# Exploring a minibinder's interface with an EthD domain

The target is an EthD domain-containing protein from Branchiibius, and the sequence shown may be just one domain of it. The site of interest spans a helical surface and a neighbouring strand.

Target: MHRITVVYEQPTSVDEFEEHYANTHVDLVKSLPGLRRFTTSHPRGLGGEKTPYFVAELWFDDEAALNAALTSPQMAAAGKDAATLPADMTMYLAEVVEQ

Starting minibinder, 83 residues: MIEKDFLIDDDNLFAVIQAEDGEFIYVRYSAKKKSLKAGNTSKNVVFEPGSVYEFRVGNYIVDAEFFRTEKGEKALRVRIRKQ

Predicted structure:
């Protein structure tokens, strides 16, 4: 499987972030072509390293499916909406290998 | 060199461009945040037709130009070239 990970840093407004994400952003992500699984989490740190505020993980069957989603109009809409959230974000792409 | 134009809808843009070697480069614009980002580098910007911003992203130079289409729509022209 292949995964997109979106890491959000501390929002300037937690209430605005949570309301917009839940009420608007989630549905845009769900419209992505080839999306197999979509999960979110509020991570907690271990041992004082920097901890992101919120993490989204999006799973696809293979690299071709991930690339098709990345270049889709649905991804353009979701990314545009994410840019309105009051938090900085970084995206990572990875092949997920089971151990 | 790769060049692509993107419409800026609702004063926001998220665009993904694949470079010649297959690497993905993304560009984000938000009027609310006054931010134009390429890769992990951000600049404080305001939409102004004709303004151009340069980013170094890995082995690439990314030039992003704000413009208006003939229909008056806000747009961003992205040019990607290898250093």
């Amino acid at each position: 499987m292949h995964r997109i990970t979106v890491v959000y840093e501390q929002p300037t407004s937690v209430d605005e972030f949570e309301e917009h994400y839940a009420n608007t952003h989630v549905d845009l992500v769900k419209s992505l072509p080839g999306l197999r699984r979509f999960t979110t989490s509020h991570p907690r740190g271990l041992g004082g390293e920097k901890t992101p505020y919120f993490v989204a993980e999006l799973w696809f069957d293979d690299e071709a499916a991930l690339n098709a989603a990345l270049t889709s109009p649905q991804m353009a809409a979701a990314g545009k909406d994410a840019a309105t959230l009051p938090a900085d974000m970084t995206m990572y792409l990875a092949e997920v290998v089971e151990q | 060199m790769i060049e692509k134009d993107f419409l800026i809808d609702d004063d926001n843009l998220f665009a993904v461009i694949q470079a010649e070697d297959g690497e993905f480069i993304y560009v984000r614009y938000s009027a609310k945040k006054k931010s134009l980002k390429a890769g992990n580098t951000s600049k404080n910007v305001v939409f102004e037709p004709g303004s151009v911003y340069e980013f170094r992203v890995g082995n690439y130079i990314v030039d992003a130009e704000f413009f208006r289409t003939e229909k008056g729509e806000k747009a961003l022209r992205v040019r990607i070239r290898k250093q």

Every structure here is computed, and every gain, loss or tie is an estimate rather than a measurement. The starting design has no reliably predicted placement on the target. All mutations are in the binder, and each mutant is built from, and compared with, the best design so far.

## Mutant 1

What happens with Asn12→Val in strand 2 and Ala38→Val in strand 4? The mutant is a better predicted binder, and both are kept. Val12 rests against the target's Lys80 and Ala83, while Val38 makes no lasting contact. Valine plausibly suits alanine's methyl group and lysine's hydrocarbon stem, though neither mutation is tested alone.

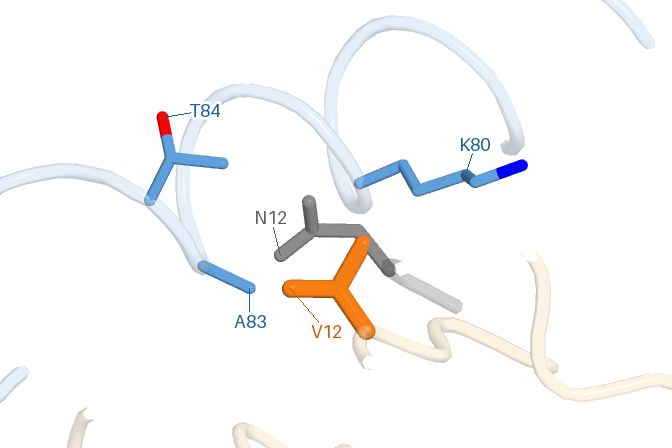
Asn12→Val beside target Lys80, Ala83 and Thr84, with the old side chain gray, the new one orange and target residues blue. Only one of the repeated predictions is pictured each time, with dashes for its possible hydrogen bonds; the discussion ignores those that don't recur across predictions.

## Mutant 2

How about Val16→Thr in strand 2, Phe24→His in strand 3 and Asn40→Gln in a loop? This ranks far worse, with no dependable pose. Previously, Val16 grazed the target's Leu70, Phe24 covered its Asn67, Leu70 and Thr71, and Asn40 met its Thr90. Added polarity around that leucine may be costly.

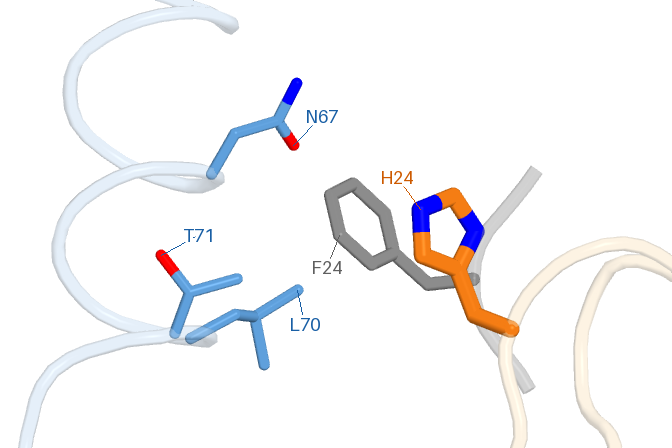
Phe24→His with target Asn67, Leu70 and Thr71.

## Mutant 3

Do Ser35→Lys in strand 4 and Arg56→Lys in strand 6 matter? The mutant ranks about the same and is set aside. Neither original residue held a contact. Lys35 now forms a salt bridge with the target's Asp88, but exposed charge pairs often gain little, since water already satisfies both partners.

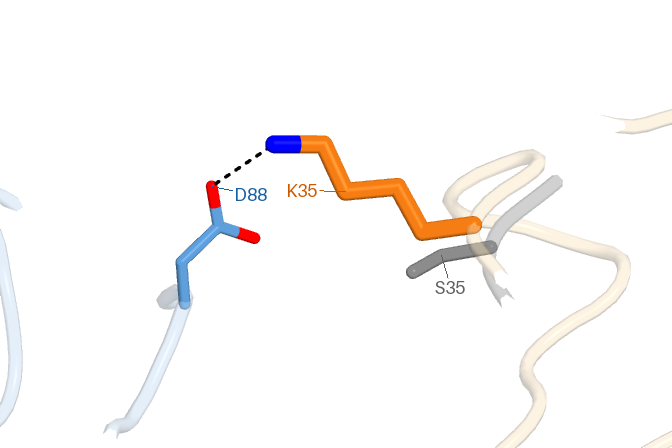
Ser35→Lys with target Asp88.

## Mutant 4

What if the loop mutation Asp9→Glu joins Val12→Glu and Phe14→Thr in strand 2? The result is a far poorer predicted binder, and its placement becomes uncertain. Asp9 had paired with the target's Lys80, Val12 had covered Lys80 and Ala83, and Phe14 had lain across Met75, Gly79 and Met91. Threonine is probably too small and polar to replace that ring.

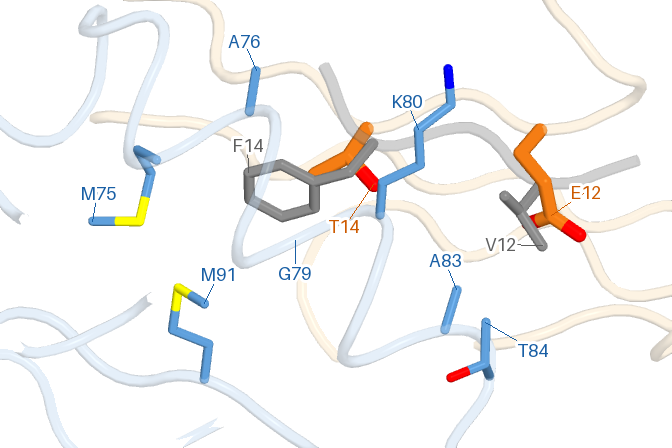
Phe14→Thr and Val12→Glu near target Met75, Gly79, Lys80, Ala83 and Met91.

## Mutant 5

And if Asp9 stays, with Val12→Asp and Phe14→Thr in strand 2? This scores far below the best design so far, again without a reliable pose. Changing these two nonpolar residues is therefore enough, although their shares of the loss cannot be separated.

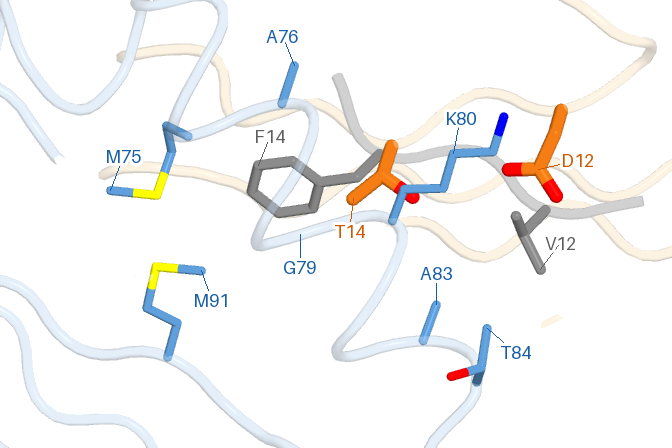
Phe14→Thr and Val12→Asp near target Met75, Gly79, Lys80, Ala83 and Met91.

## Mutant 6

What follows from Tyr26→Trp and Arg28→Met in strand 3, plus Lys33→Ala in a loop? The mutant ranks far better, and all three carry forward.

Backbone hydrogen bonds disappear: Tyr26's to the target's Met91, Arg28's to Met89, and Lys33's to Ala83, Leu85 and Ala87. In exchange, Trp26 spreads over the target's Met89, Thr90 and Met91, and Met28 nestles against Ala82, Ala83 and Met89. The binder's Lys37 also gains a salt bridge to target Asp88, and its Asn40 reaches target Tyr92. Better nonpolar coverage may outweigh the lost bonds.

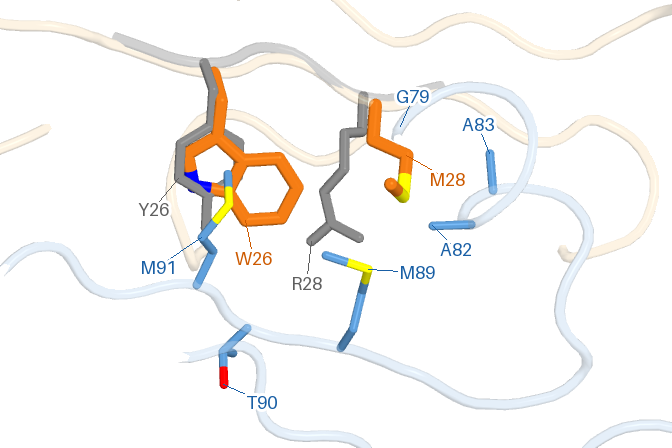
Arg28→Met and Tyr26→Trp with target Ala82, Ala83, Met89, Thr90 and Met91.

## Mutant 7

How do Asp9→Arg in a loop, Phe14→Leu in strand 2 and Phe24→Tyr in strand 3 fare? The calculation strongly disfavors them and finds no trustworthy pose. Arginine could repel the target's Lys80, formerly Asp9's partner. Leucine removes the ring from target Gly79 and Met91, and tyrosine adds a hydroxyl near target Leu70. Any of these could contribute.

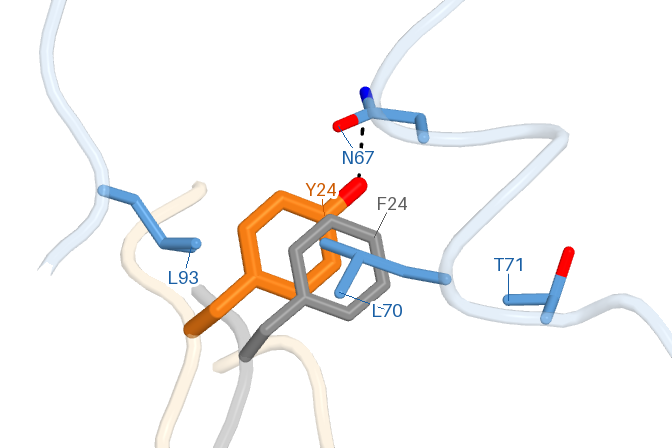
Phe24→Tyr with target Asn67, Leu70, Thr71 and Leu93.

## Mutant 8

What about Asp9→Trp in a loop, Val12→Gln in strand 2 and Lys37→Asn in strand 4? This is expected to be a weaker binder. Trp9 only brushes the target's Lys80, replacing a salt bridge, and Gln12 keeps Lys80 but loses Ala83. Asn37 lacks lysine's links to target Asp88 and the Met89 backbone, presumably for want of charge and reach.

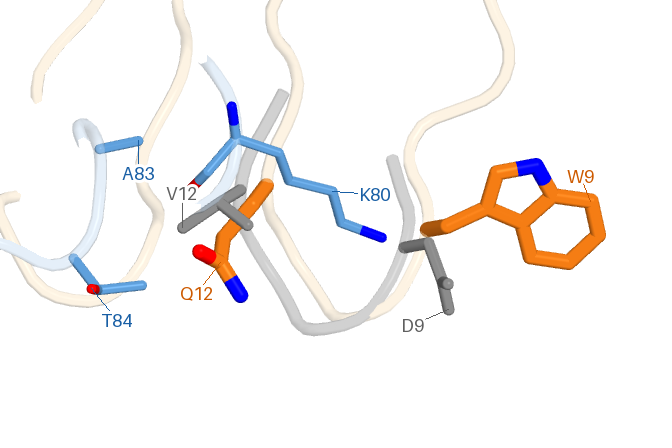
Val12→Gln and Asp9→Trp with target Lys80, Ala83 and Thr84.

## Mutant 9

What comes of nonpolar swaps, Val12→Leu and Leu13→Ile in strand 2 with Trp26→Phe in strand 3? The mutant ranks worse. Leu12 shifts from the target's Lys80 and Ala83 to Thr84, and Ile13 loses a faint contact with Ala83. Phe26 keeps target Met91 but trades Met89 and Thr90 for Leu70 and Leu93. Shape seems to matter as well as hydrophobicity.

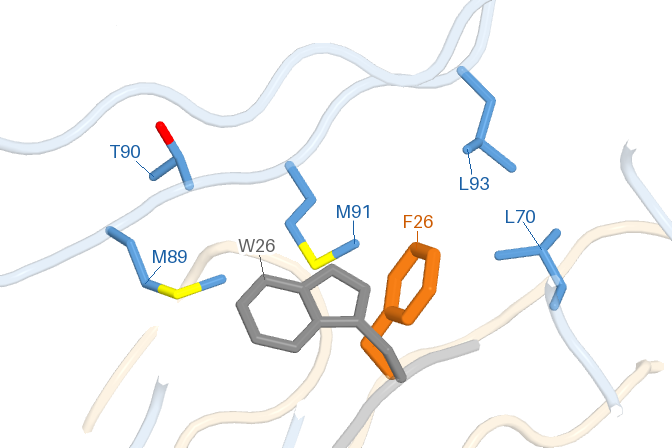
Trp26→Phe with target Leu70, Met89, Thr90, Met91 and Leu93.

## Mutant 10

Where do Leu13→Glu in strand 2 and Lys37→Leu in strand 4 lead? They give a poorer predicted binder. Glu13 gains a salt bridge to the target's Lys80, while the binder's Val12 slips from that lysine to Thr84. Leu37 merely grazes target Met89, unable to bond with its backbone or with Asp88. The new charge pair apparently cannot cover the losses.

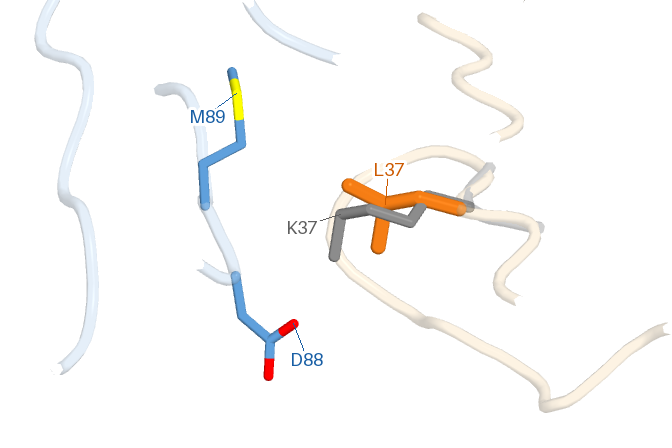
Lys37→Leu with target Asp88 and Met89.

## Mutant 11

What is the effect of Thr41→Val in strand 5, with Glu48→Lys and Asn59→Asp in loops? The mutant scores about level and is not kept. None of these positions steadily touches the target before or after, which probably explains the tie, even though the binder's Val16 settles against target Leu70.

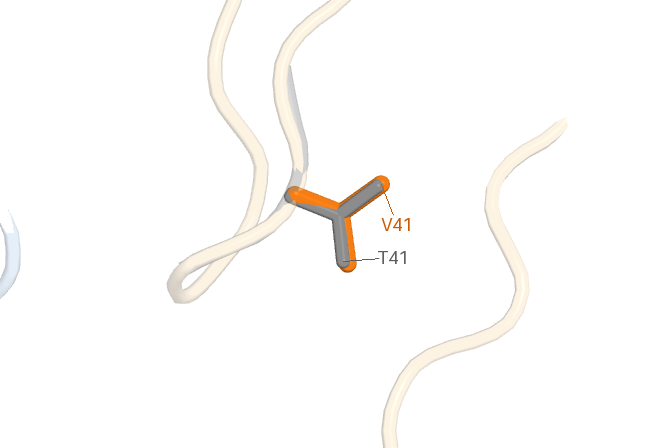
Thr41→Val, with no target residue near enough to draw.

## Mutant 12

How does the binder respond to Val12→Thr in strand 2, Phe24→His in strand 3 and Lys32→Val in a loop? It ranks worse. Thr12 hydrogen-bonds to the target's Lys80 and His24 to its Asn67, but His24 leaves Thr71, and Val32 gives up a salt bridge with target Glu16. New hydrogen bonds may barely repay the cost of shedding water. A pose survives here, so His24 need not abolish one.

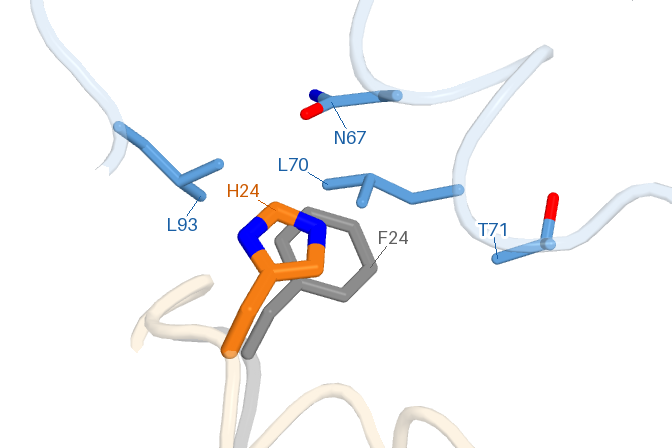
Phe24→His with target Asn67, Leu70, Thr71 and Leu93.

## Mutant 13

What if Phe6→Val in strand 1 accompanies two reversions, Trp26→Tyr in strand 3 and Ala33→Lys in a loop? The calculation favors this mutant, which becomes the best design so far.

Position 6 stays clear of the target, and Tyr26 narrows its contact to target Met91. Lys33 again bonds to the backbone of target Ala83, Leu85 and Ala87, where a helix ends and free carbonyls would welcome a positive charge. That may offset Lys37's lost salt bridge. Of mutant 6's changes only Met28 remains, suggesting that it drove much of that gain.

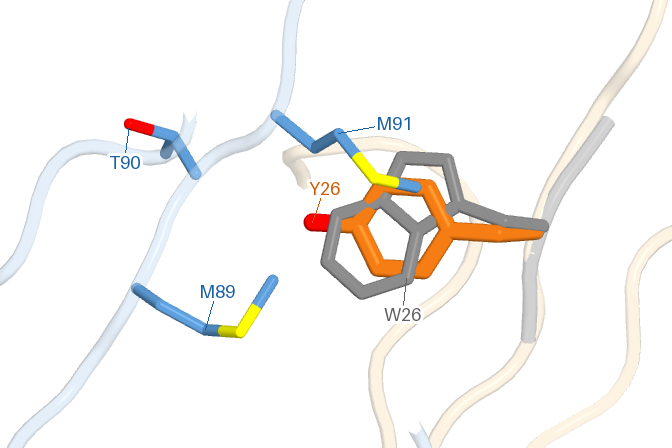
Trp26→Tyr with target Met89, Thr90 and Met91.

## Mutant 14

What do Leu13→Ala in strand 2 and Met28→Leu in strand 3 do? The mutant is expected to bind more weakly. Ala13 loses a light touch on the target's Ala83, and Leu28 retains Ala83 and Met89 but misses Ala82. Methionine's longer, unbranched chain may fit this patch better.

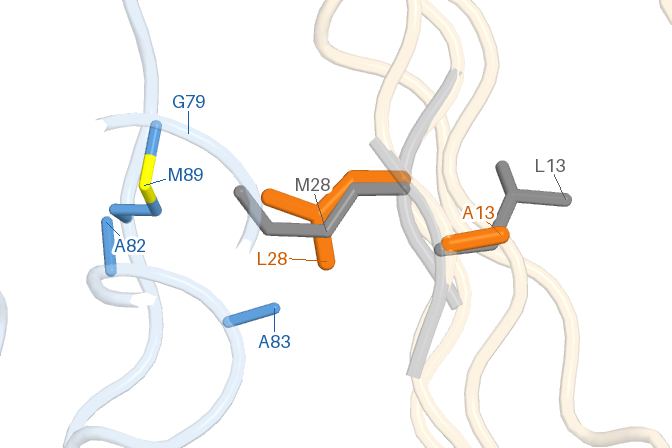
Met28→Leu and Leu13→Ala with target Ala82, Ala83 and Met89.

## Mutant 15

How about Val12→Phe in strand 2, Tyr26→Phe in strand 3 and Asn40→Lys in a loop? This scores far below the best design so far. Phe12 loses the target's Lys80, while Phe26 still meets its Met91. Lys40 moves to target Tyr92, abandoning Thr90 and a hydrogen bond to the Met91 backbone. The binder's Phe14 also loses target Met75 and Lys80, perhaps displaced by the bulk at position 12.

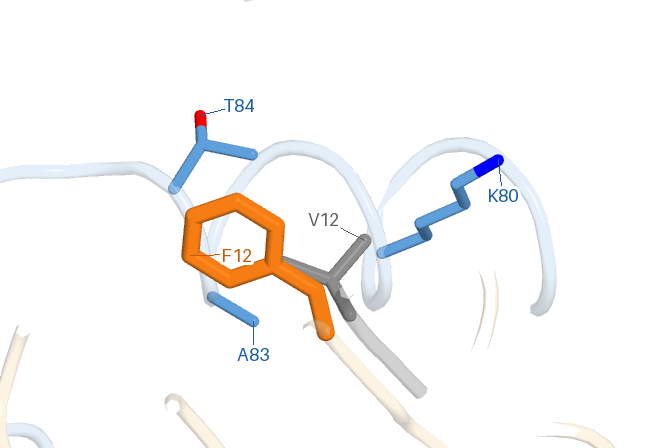
Val12→Phe with target Lys80, Ala83 and Thr84.

## Mutant 16

What results from Phe14→Tyr in strand 2, Ser30→Ala in strand 3 and Lys32→Leu in a loop? The calculation disfavors the combination. Tyr14 gains the target's Ala76 but loses Met91, possibly because its hydroxyl shifts the ring. Position 30 still just skims target Ala83, and Leu32 cannot pair with target Glu16.

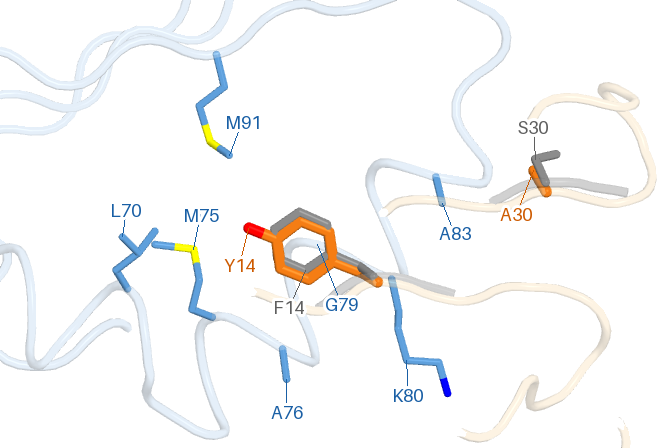
Phe14→Tyr and Ser30→Ala with target Met75, Ala76, Gly79, Lys80, Ala83 and Met91.

## Mutant 17

And Leu13→Phe in strand 2 with Tyr26→Phe in strand 3? The mutant is a poorer predicted binder. Its own swaps leave local contacts unchanged, with position 13 brushing the target's Ala83 and position 26 against its Met91, so these do not explain the result. Indirect shifts might: the binder's Phe14 loses target Met91, and its Met28 loses target Ala82.

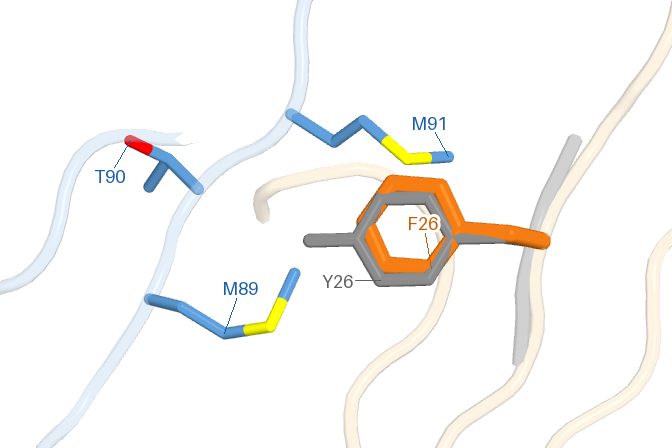
Tyr26→Phe with target Met89, Thr90 and Met91.

## What the predictions favor

The best design overall is mutant 13, which carries Phe6→Val, Asn12→Val, Arg28→Met and Ala38→Val. It ranks far better than the start and has a confidently predicted interface.

Final sequence: MIEKDVLIDDDVLFAVIQAEDGEFIYVMYSAKKKSLKVGNTSKNVVFEPGSVYEFRVGNYIVDAEFFRTEKGEKALRVRIRKQ

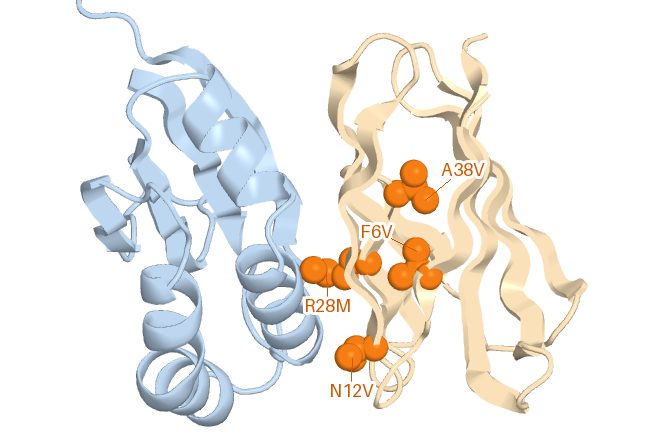
The final complex, with the target pale blue, the binder pale orange and side chains that differ from the start as orange spheres.

Because mutations came in groups, each preference is an inference. The predictions favor a closely fitted nonpolar face on binder strands 2 and 3. That means a compact Val12 against target Lys80, Ala83 and Thr84, a Phe14 ring over target Met75, Gly79 and Met91, and Val16 and Phe24 around target Leu70. It also means tyrosine or tryptophan at 26 beside target Met91, and a flexible Met28 across target Ala82, Ala83 and Met89.

Around this face, they favor Asp9 opposite target Lys80 and Lys32 opposite target Glu16, with Lys33, Lys37 and Asn40 hydrogen-bonding to the target's backbone. They argue against charge or bulk at 12, replacing the phenylalanines at 14 and 24, introducing phenylalanine at 26, and giving up these polar partners for an extra contact elsewhere.